Nanobody mutations against Brachybacterium cysteine--tRNA ligase

An exposed strand edge poses a chemical problem for a binder: its backbone needs hydrogen-bond partners, while the hydrophobic and charged side chains around it each need suitable neighbours. This was the kind of site a nanobody faced on cysteine--tRNA ligase from Brachybacterium. All structures and outcomes here were computed, and no affinity was measured.

Target sequence, possibly one domain of the enzyme: MDRQPFPLLIAWDYVLITEWYDGESYQEGPEPLLVIPASLAQALEQWSGEMGDAYADETGAVNPSRAEAHALDVRFDELVDDLRAEGFDVVQGDKWWRGR

Starting nanobody: QVQLQESGGGLVQAGGSLRLSCAASGRTSGIDLMGWFRQAPGKEREFVAAVDLSDGSTYNADSVKGRFTISRDNAKNTVSLQMNSLKPEDTAVYYCAAMKKLSRGIVTQVYWGQGTQVTVSS

Here is the predicted structure of the unmutated complex.
């Protein structure tokens, strides 16, 4: 039986954030390389870019519509699920942008 | 539009060594790492090693750590894999790969070479 990988944090703060982090500690030693299918990689990049466009006004005066925000949140959940389907133990980051 | 050409495969006895080399040609913009995957018969292709072309950081799968060393030479877009202490389990087709970095710690393969056979006899 293959050992489970160390947890992978997936989050967003105006860039896509990935860290080998379990909520308490970072993985010791050389960082493992997460190799994913090209289509999933492209989807992650596209989502991150669309988040940046939607939340470009960092003051919070201009926000995405409720429908846009919901769709982006659903896509985040789906991308996390896709990463889990690839065998990664994903810690999904907080959706801090919802409180703006 | 990137071509990857592997060389250095062959037959070797257990305990022996081989050195694989891979040269990239064509448009190499957007390639952040080069490395190696391998596929044994009936198994899925698995990551072996990679080097980040910008900072020289290396990555190794646990199964080859301490035995295989990836390096790049001073001519950019060329990488080598020194394989020491070879075992029959290392028998596979070895594929050079060019990879794009999407964010810290996440990469995807963009181009594959045609593969070179490594056979380790007991």
């Amino acid at each position: 039986m293959d050992r489970q990988p160390f947890p992978l944090l997936i989050a967003w703060d105006y860039v896509l954030i990935t860290e080998w982090y379990d909520g308490e500690s970072y993985q010791e030693g050389p960082e493992p390389l997460l190799v994913i299918p090209a289509s999933l990689a492209q989807a992650l990049e596209q989502w991150s870019g669309e988040m940046g466009d939607a939340y470009a006004d960092e003051t919070g005066a201009v926000n995405p519509s409720r429908a846009e925000a919901h769709a982006l949140d659903v896509r985040f959940d789906e991308l996390v699920d896709d990463l889990r389907a690839e065998g990664f133990d994903v810690v999904q980051g907080d959706k801090w942008w919802r409180g703006r | 539009q990137v071509q990857l050409q592997e060389s250095g495969g062959g037959l070797v006895q257990a305990g022996g060594s081989l050195r694989l080399s891979c040269a990239a040609s064509g448009r190499t913009s957007g390639i952040d790492l080069m490395g190696w995957f391998r596929q044994a018969p009936g198994k899925e292709r698995e990551f072996v090693a990679a080097v980040d072309l910008s900072d020289g950081s290396t990555y190794n799968a646990d199964s080859v750590k301490g035995r295989f060393t990836i390096s790049r030479d001073n001519a950019k877009n060329t990488v080598s894999l020194q394989m020491n202490s070879l075992k029959p389990e290392d028998t596979a087709v070895y594929y050079c790969a060019a990879m794009k970095k999407l964010s810290r710690g996440i990469v995807t393969q963009v181009y594959w070479g045609q593969g070179t056979q490594v056979t380790v006899s007991s």

Numbering runs sequentially along each chain, without an antibody scheme. In the starting model, binder G105 and V107 in CDR3 paired with the backbone of target L34 and I36. Binder K100 and R104 formed salt bridges with target E45 and E31, respectively. Mutations are always in the binder, and each variant was compared with its parent, the best design up to that point.

G105->M with I106->Y was predicted to bind worse. No reliable pose emerged. The glycine had bonded to the target's L34 backbone and the isoleucine had rested against target T18, L34 and I36, so larger side chains may have crowded the strand pairing.

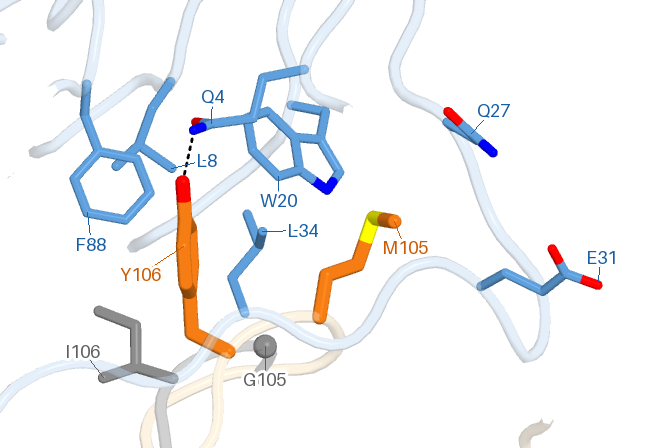
I106->Y and G105->M near target L8, W20 and L34, with old side chains gray, new ones orange and target residues blue, as in the other close-ups. The close-ups each come from a single predicted structure, whose polar contacts are dashed; the text follows the consensus of the predictions, so the two can differ.

For S57->V with I106->V, the predicted effect was strongly positive. Position 57 in CDR2 had no consistent contact before or after. V106 kept target L34 and I36 and exchanged T18 for L8, while binder T108 lost its packing against target A38. The smaller branched side chain may have settled better into this hydrophobic patch, though neither mutation was tested alone. This variant became the parent.

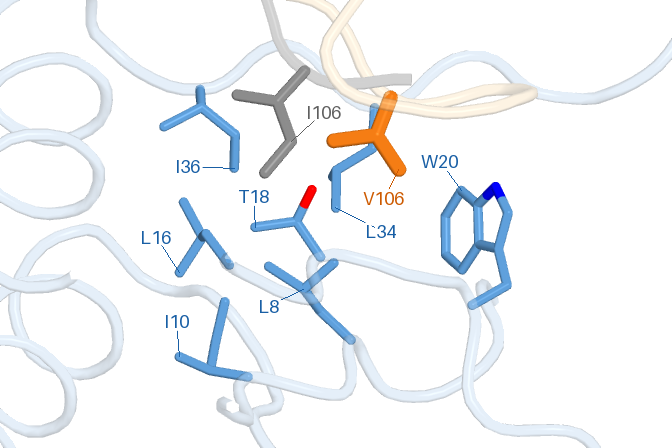
I106->V among target L8, T18, L34 and I36.

Y59->D with R104->P was predicted to bind much more weakly. The model gave no dependable placement. Y59 in CDR2 had covered target E31 and L33, and aspartate would replace its ring with a negative charge near a glutamate. R104 only grazed target W20 and Q27 in this parent.

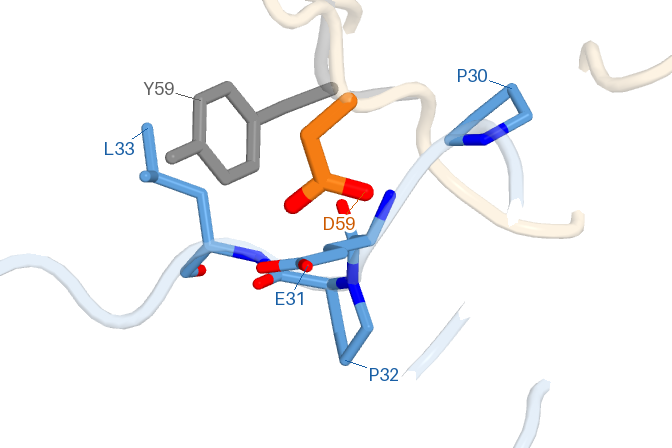
Y59->D near target E31 and L33, with the variant overlaid on the earlier pose.

Combining D52->N, R104->P and T108->F had a large negative predicted effect. The pose was uncertain. D52 in CDR2 had no regular contact, but T108 had hydrogen-bonded to the backbone of target I36 and A38 and touched A41. Phenylalanine lacks the hydroxyl that could support such bonds.

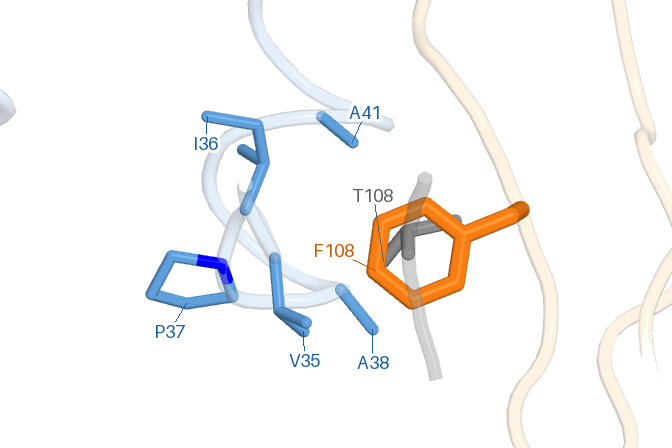
T108->F near target I36, A38 and A41, with the variant overlaid on the earlier pose.

Y59->D with S103->G was predicted to bind far worse. Besides removing the tyrosine ring, it replaced a CDR3 serine that had bonded to the target's T18 backbone. Either loss might explain why no convincing complex formed.

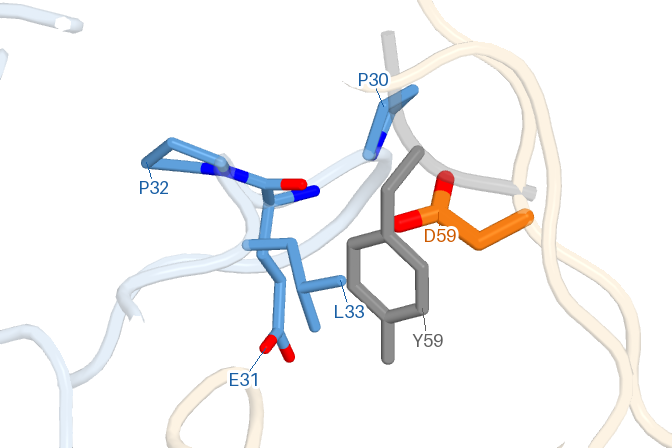
Y59->D beside target P30, E31, P32 and L33.

The predicted effect of K100->E, L102->P, G105->P and V107->S was strongly negative. No trustworthy pose remained, and there were several plausible causes in CDR3. Glutamate reversed the charge facing target E45, and P102 removed a leucine that had touched target I36. P105 had no backbone NH to offer the strand, while serine was a polar substitute for the valine lying against target L33 and V35.

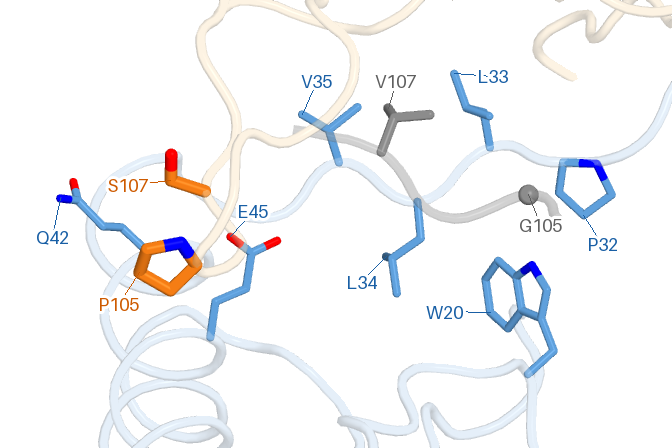
V107->S and G105->P near target L33, L34 and V35, with the variant overlaid on the earlier pose.

A variant carrying T58->S, Y59->V, L102->S and R104->Y was predicted to bind much worse. Its placement was unresolved. T58 and R104 had been marginal contacts, so the likelier costs were the reduced cover of target E31 and L33 at position 59 and of target I36 at position 102.

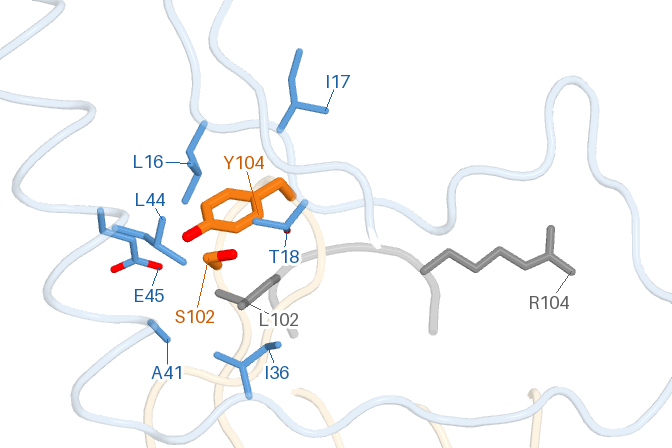
R104->Y and L102->S near target L16, T18 and I36, with the variant overlaid on the earlier pose.

Y59->D with Q109->P was predicted to bind more weakly. Here D59 formed a salt bridge with target R3, touched P32 and L33, and bonded to the L33 backbone. P109 settled against target V35, which the glutamine had only brushed. Binder F47 also gained target V35, and binder L102 gained A41 and E45. These favorable-looking contacts did not explain the decline.

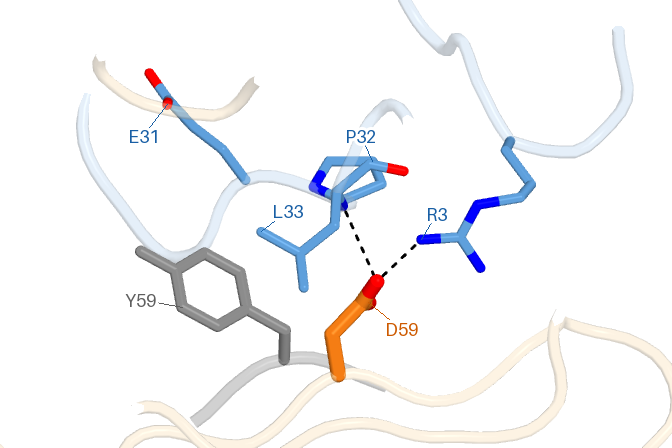
Y59->D with target R3, E31, P32 and L33.

Pairing Y59->D with T108->F gave a strongly negative predicted effect. No pose could be trusted, perhaps because the tyrosine's packing and the threonine's bonds to the target backbone were removed together.

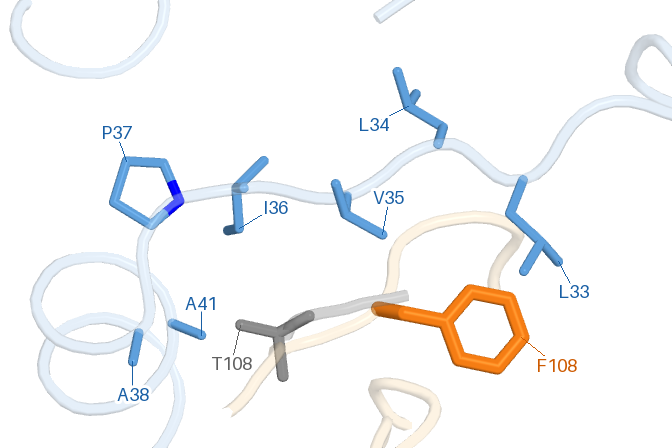
T108->F beside target I36, P37, A38 and A41.

D52->N with R104->P was predicted to bind worse. Position 52 still made no lasting contact, and proline skimmed target W20 and Q27 as arginine had. Binder L33 in CDR1 lost its packing against target L33. The decline was milder than when T108->F accompanied this pair, suggesting that phenylalanine had been costly in that setting.

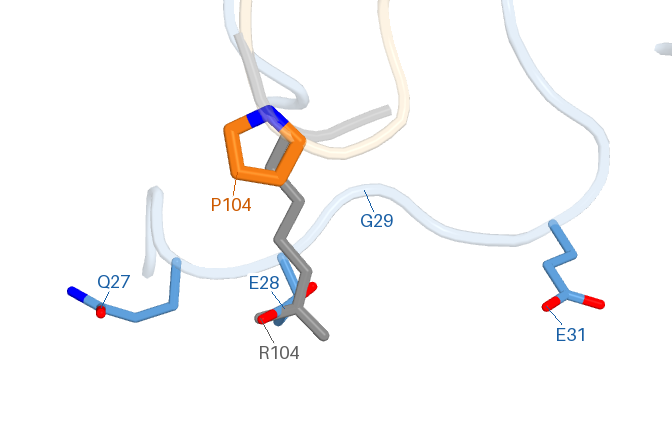
R104->P near target Q27, E28, G29 and E31.

Together, S103->G, R104->P, T108->F and Q109->P were predicted to bind more tightly. G103 gave up the bond to target T18, but P104 gained a backbone hydrogen bond to target W20. F108 traded threonine's hydrogen bonds for packing across target I36, A38 and A41, while P109 remained peripheral. Binder L102 gained target L16 and T18, and binder F47 gained V35. Each mutation had appeared in a losing variant, so the benefit probably depended on the combination, with glycine and the prolines perhaps reshaping CDR3 to seat the ring. All four were carried into the new parent.

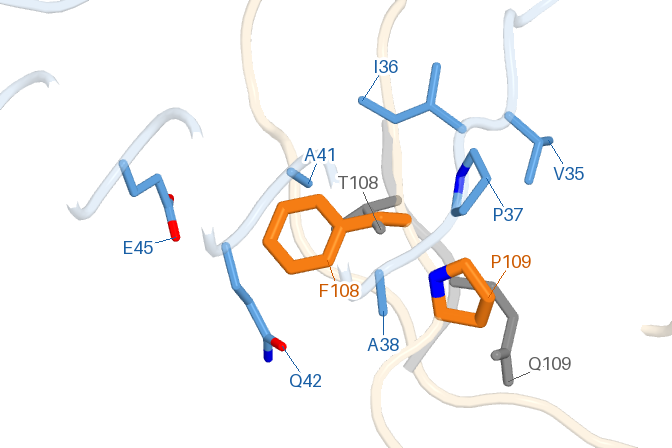
T108->F and Q109->P near target V35, I36, A38 and A41.

L33->Q, A50->F and F108->M were predicted to bind far more weakly. The complex became uncertain. Binder L33 and A50 had both been just within reach of target L33, where a polar amide or bulky ring might fit poorly. Flexible methionine may also have covered target I36, A38 and A41 less well than phenylalanine.

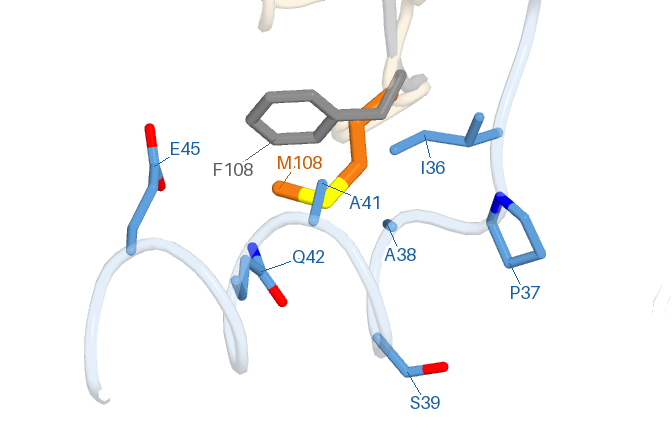
F108->M near target I36, A38 and A41, with the variant overlaid on the earlier pose.

For Y59->R with L102->Y, the predicted effect was strongly negative. No credible pose was found. L102 had fitted among target L16, T18, A41 and E45, possibly too snugly for tyrosine. Arginine replaced the ring on target L33 and may have been repelled by target R3.

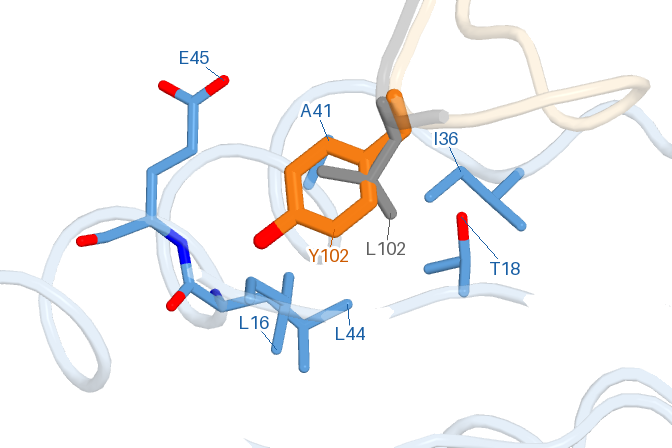
L102->Y among target L16, T18, A41 and E45.

L33->Q, L102->S and G105->S were predicted to bind much worse. The binder had no settled position. Glutamine altered only a faint contact, but S102 would leave the leucine's site underfilled, and S105 added a side chain where the backbone paired with target L34.

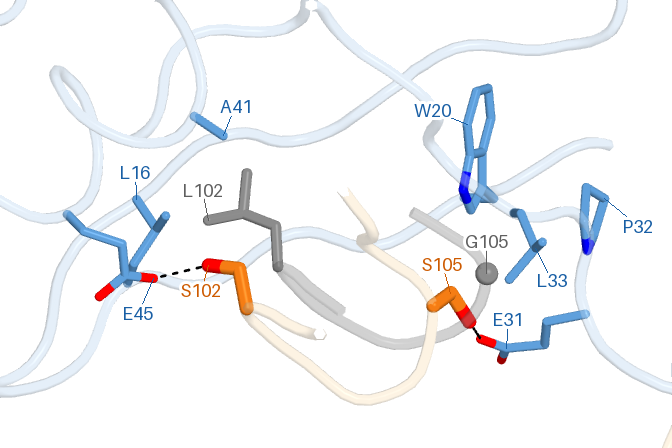
L102->S and G105->S near target L16, L33, A41 and E45.

Y59->L, G105->A and F108->M had a large negative predicted effect. No reliable pose resulted despite the fairly conservative chemistry. The rings on target L33 and A38 were both gone, and even a methyl group at 105 might have disturbed the strand pairing.

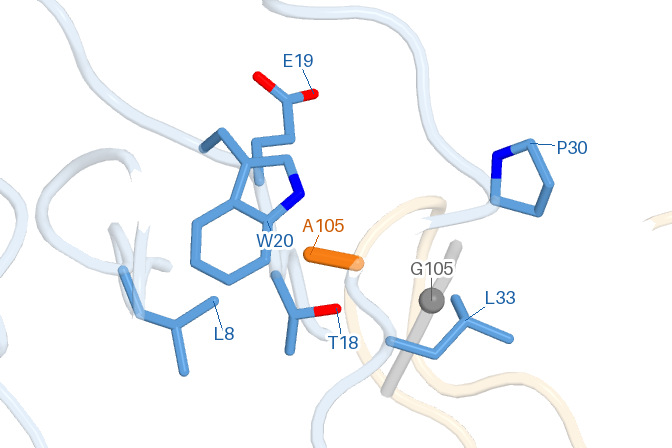
G105->A near target T18, W20 and L33.

L33->A, D52->N and Y59->D were predicted to bind better. A33 lost its faint contact, while N52 came to rest on target L33. Where tyrosine had only packed on target L33, D59 formed a salt bridge with R3, touched L33 and L34, and bonded to the V35 backbone. Binder F47 shifted from target L33 to R3, and binder V57 reached P30 and P32. Aspartate had featured in several losing variants, so the smaller residue at 33, the neutral one at 52 or the altered CDR3 may have let it sit productively. This variant became the parent.

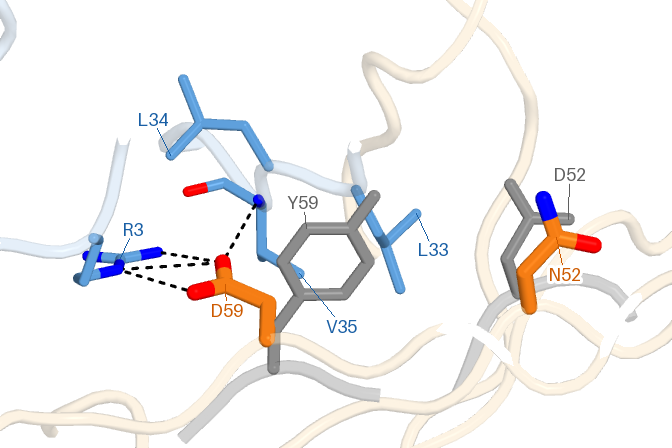
Y59->D and D52->N with target R3, L33, L34 and V35, with the old binder overlaid on the new pose.

D59->M, V106->L and V107->H were predicted to bind much more weakly. M59 kept target L33 but lost the R3 salt bridge and the V35 hydrogen bond. L106 reached target T18, L34 and F88 while losing W20, and H107 kept the backbone pairing but no longer packed on V35. Binder N52 and V57 lost their packing too. New contacts, including a salt bridge from binder K101 to target E31, apparently did not compensate.

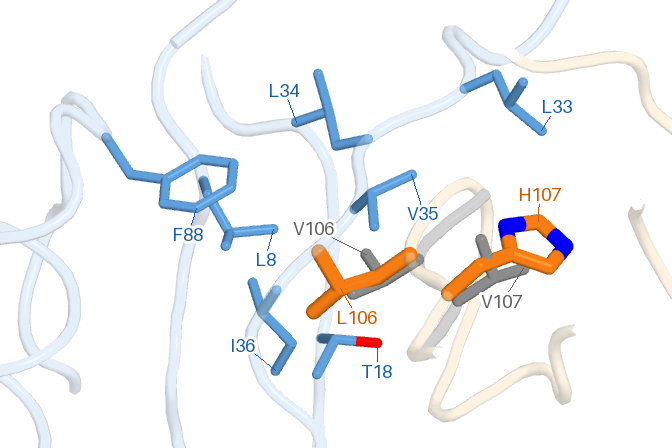
V106->L and V107->H near target L8, L33, L34, V35, I36 and F88.

The best design overall came from the L33->A, D52->N and Y59->D variant, and also carried S57->V, S103->G, R104->P, I106->V, T108->F and Q109->P. It had a confidently modelled interface and was predicted to bind far better than the starting nanobody.

Final sequence: QVQLQESGGGLVQAGGSLRLSCAASGRTSGIDAMGWFRQAPGKEREFVAAVNLSDGVTDNADSVKGRFTISRDNAKNTVSLQMNSLKPEDTAVYYCAAMKKLGPGVVFPVYWGQGTQVTVSS

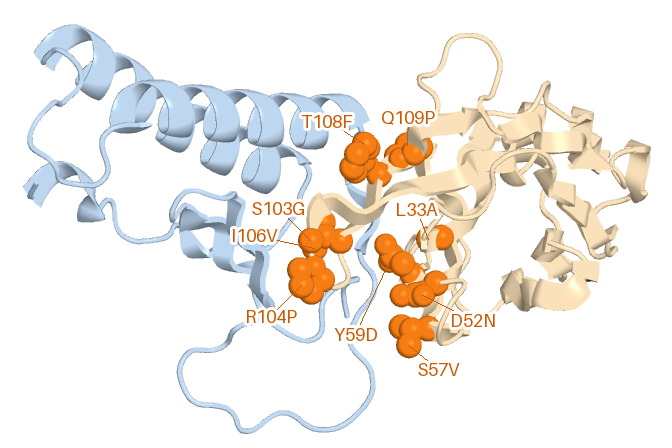
The whole final complex, with the target pale blue, the binder pale orange and side chains that differ from the start as orange spheres.

The predictions favored a CDR3 that paired with the backbone of target L34 and I36 through G105 and V107, with compact hydrophobic side chains around it. Valine suited 106, against target L8, W20 and I36, and 107, against L33 and V35. Leucine suited 102, between target L16, T18, A41 and E45. An aromatic ring at 108 covered target I36, A38 and A41, but was favored only alongside G103, P104 and P109. In CDR2, an acid at 59 facing target R3 was favored in the design that also had A33 and N52.

The predictions disfavored variants with any side chain at 105, bulkier residues at 106, polar residues at 107 or a replacement for L102. Because mutations always came in groups, these preferences are inferences, and the changes at 59 and 108 looked especially dependent on their companions.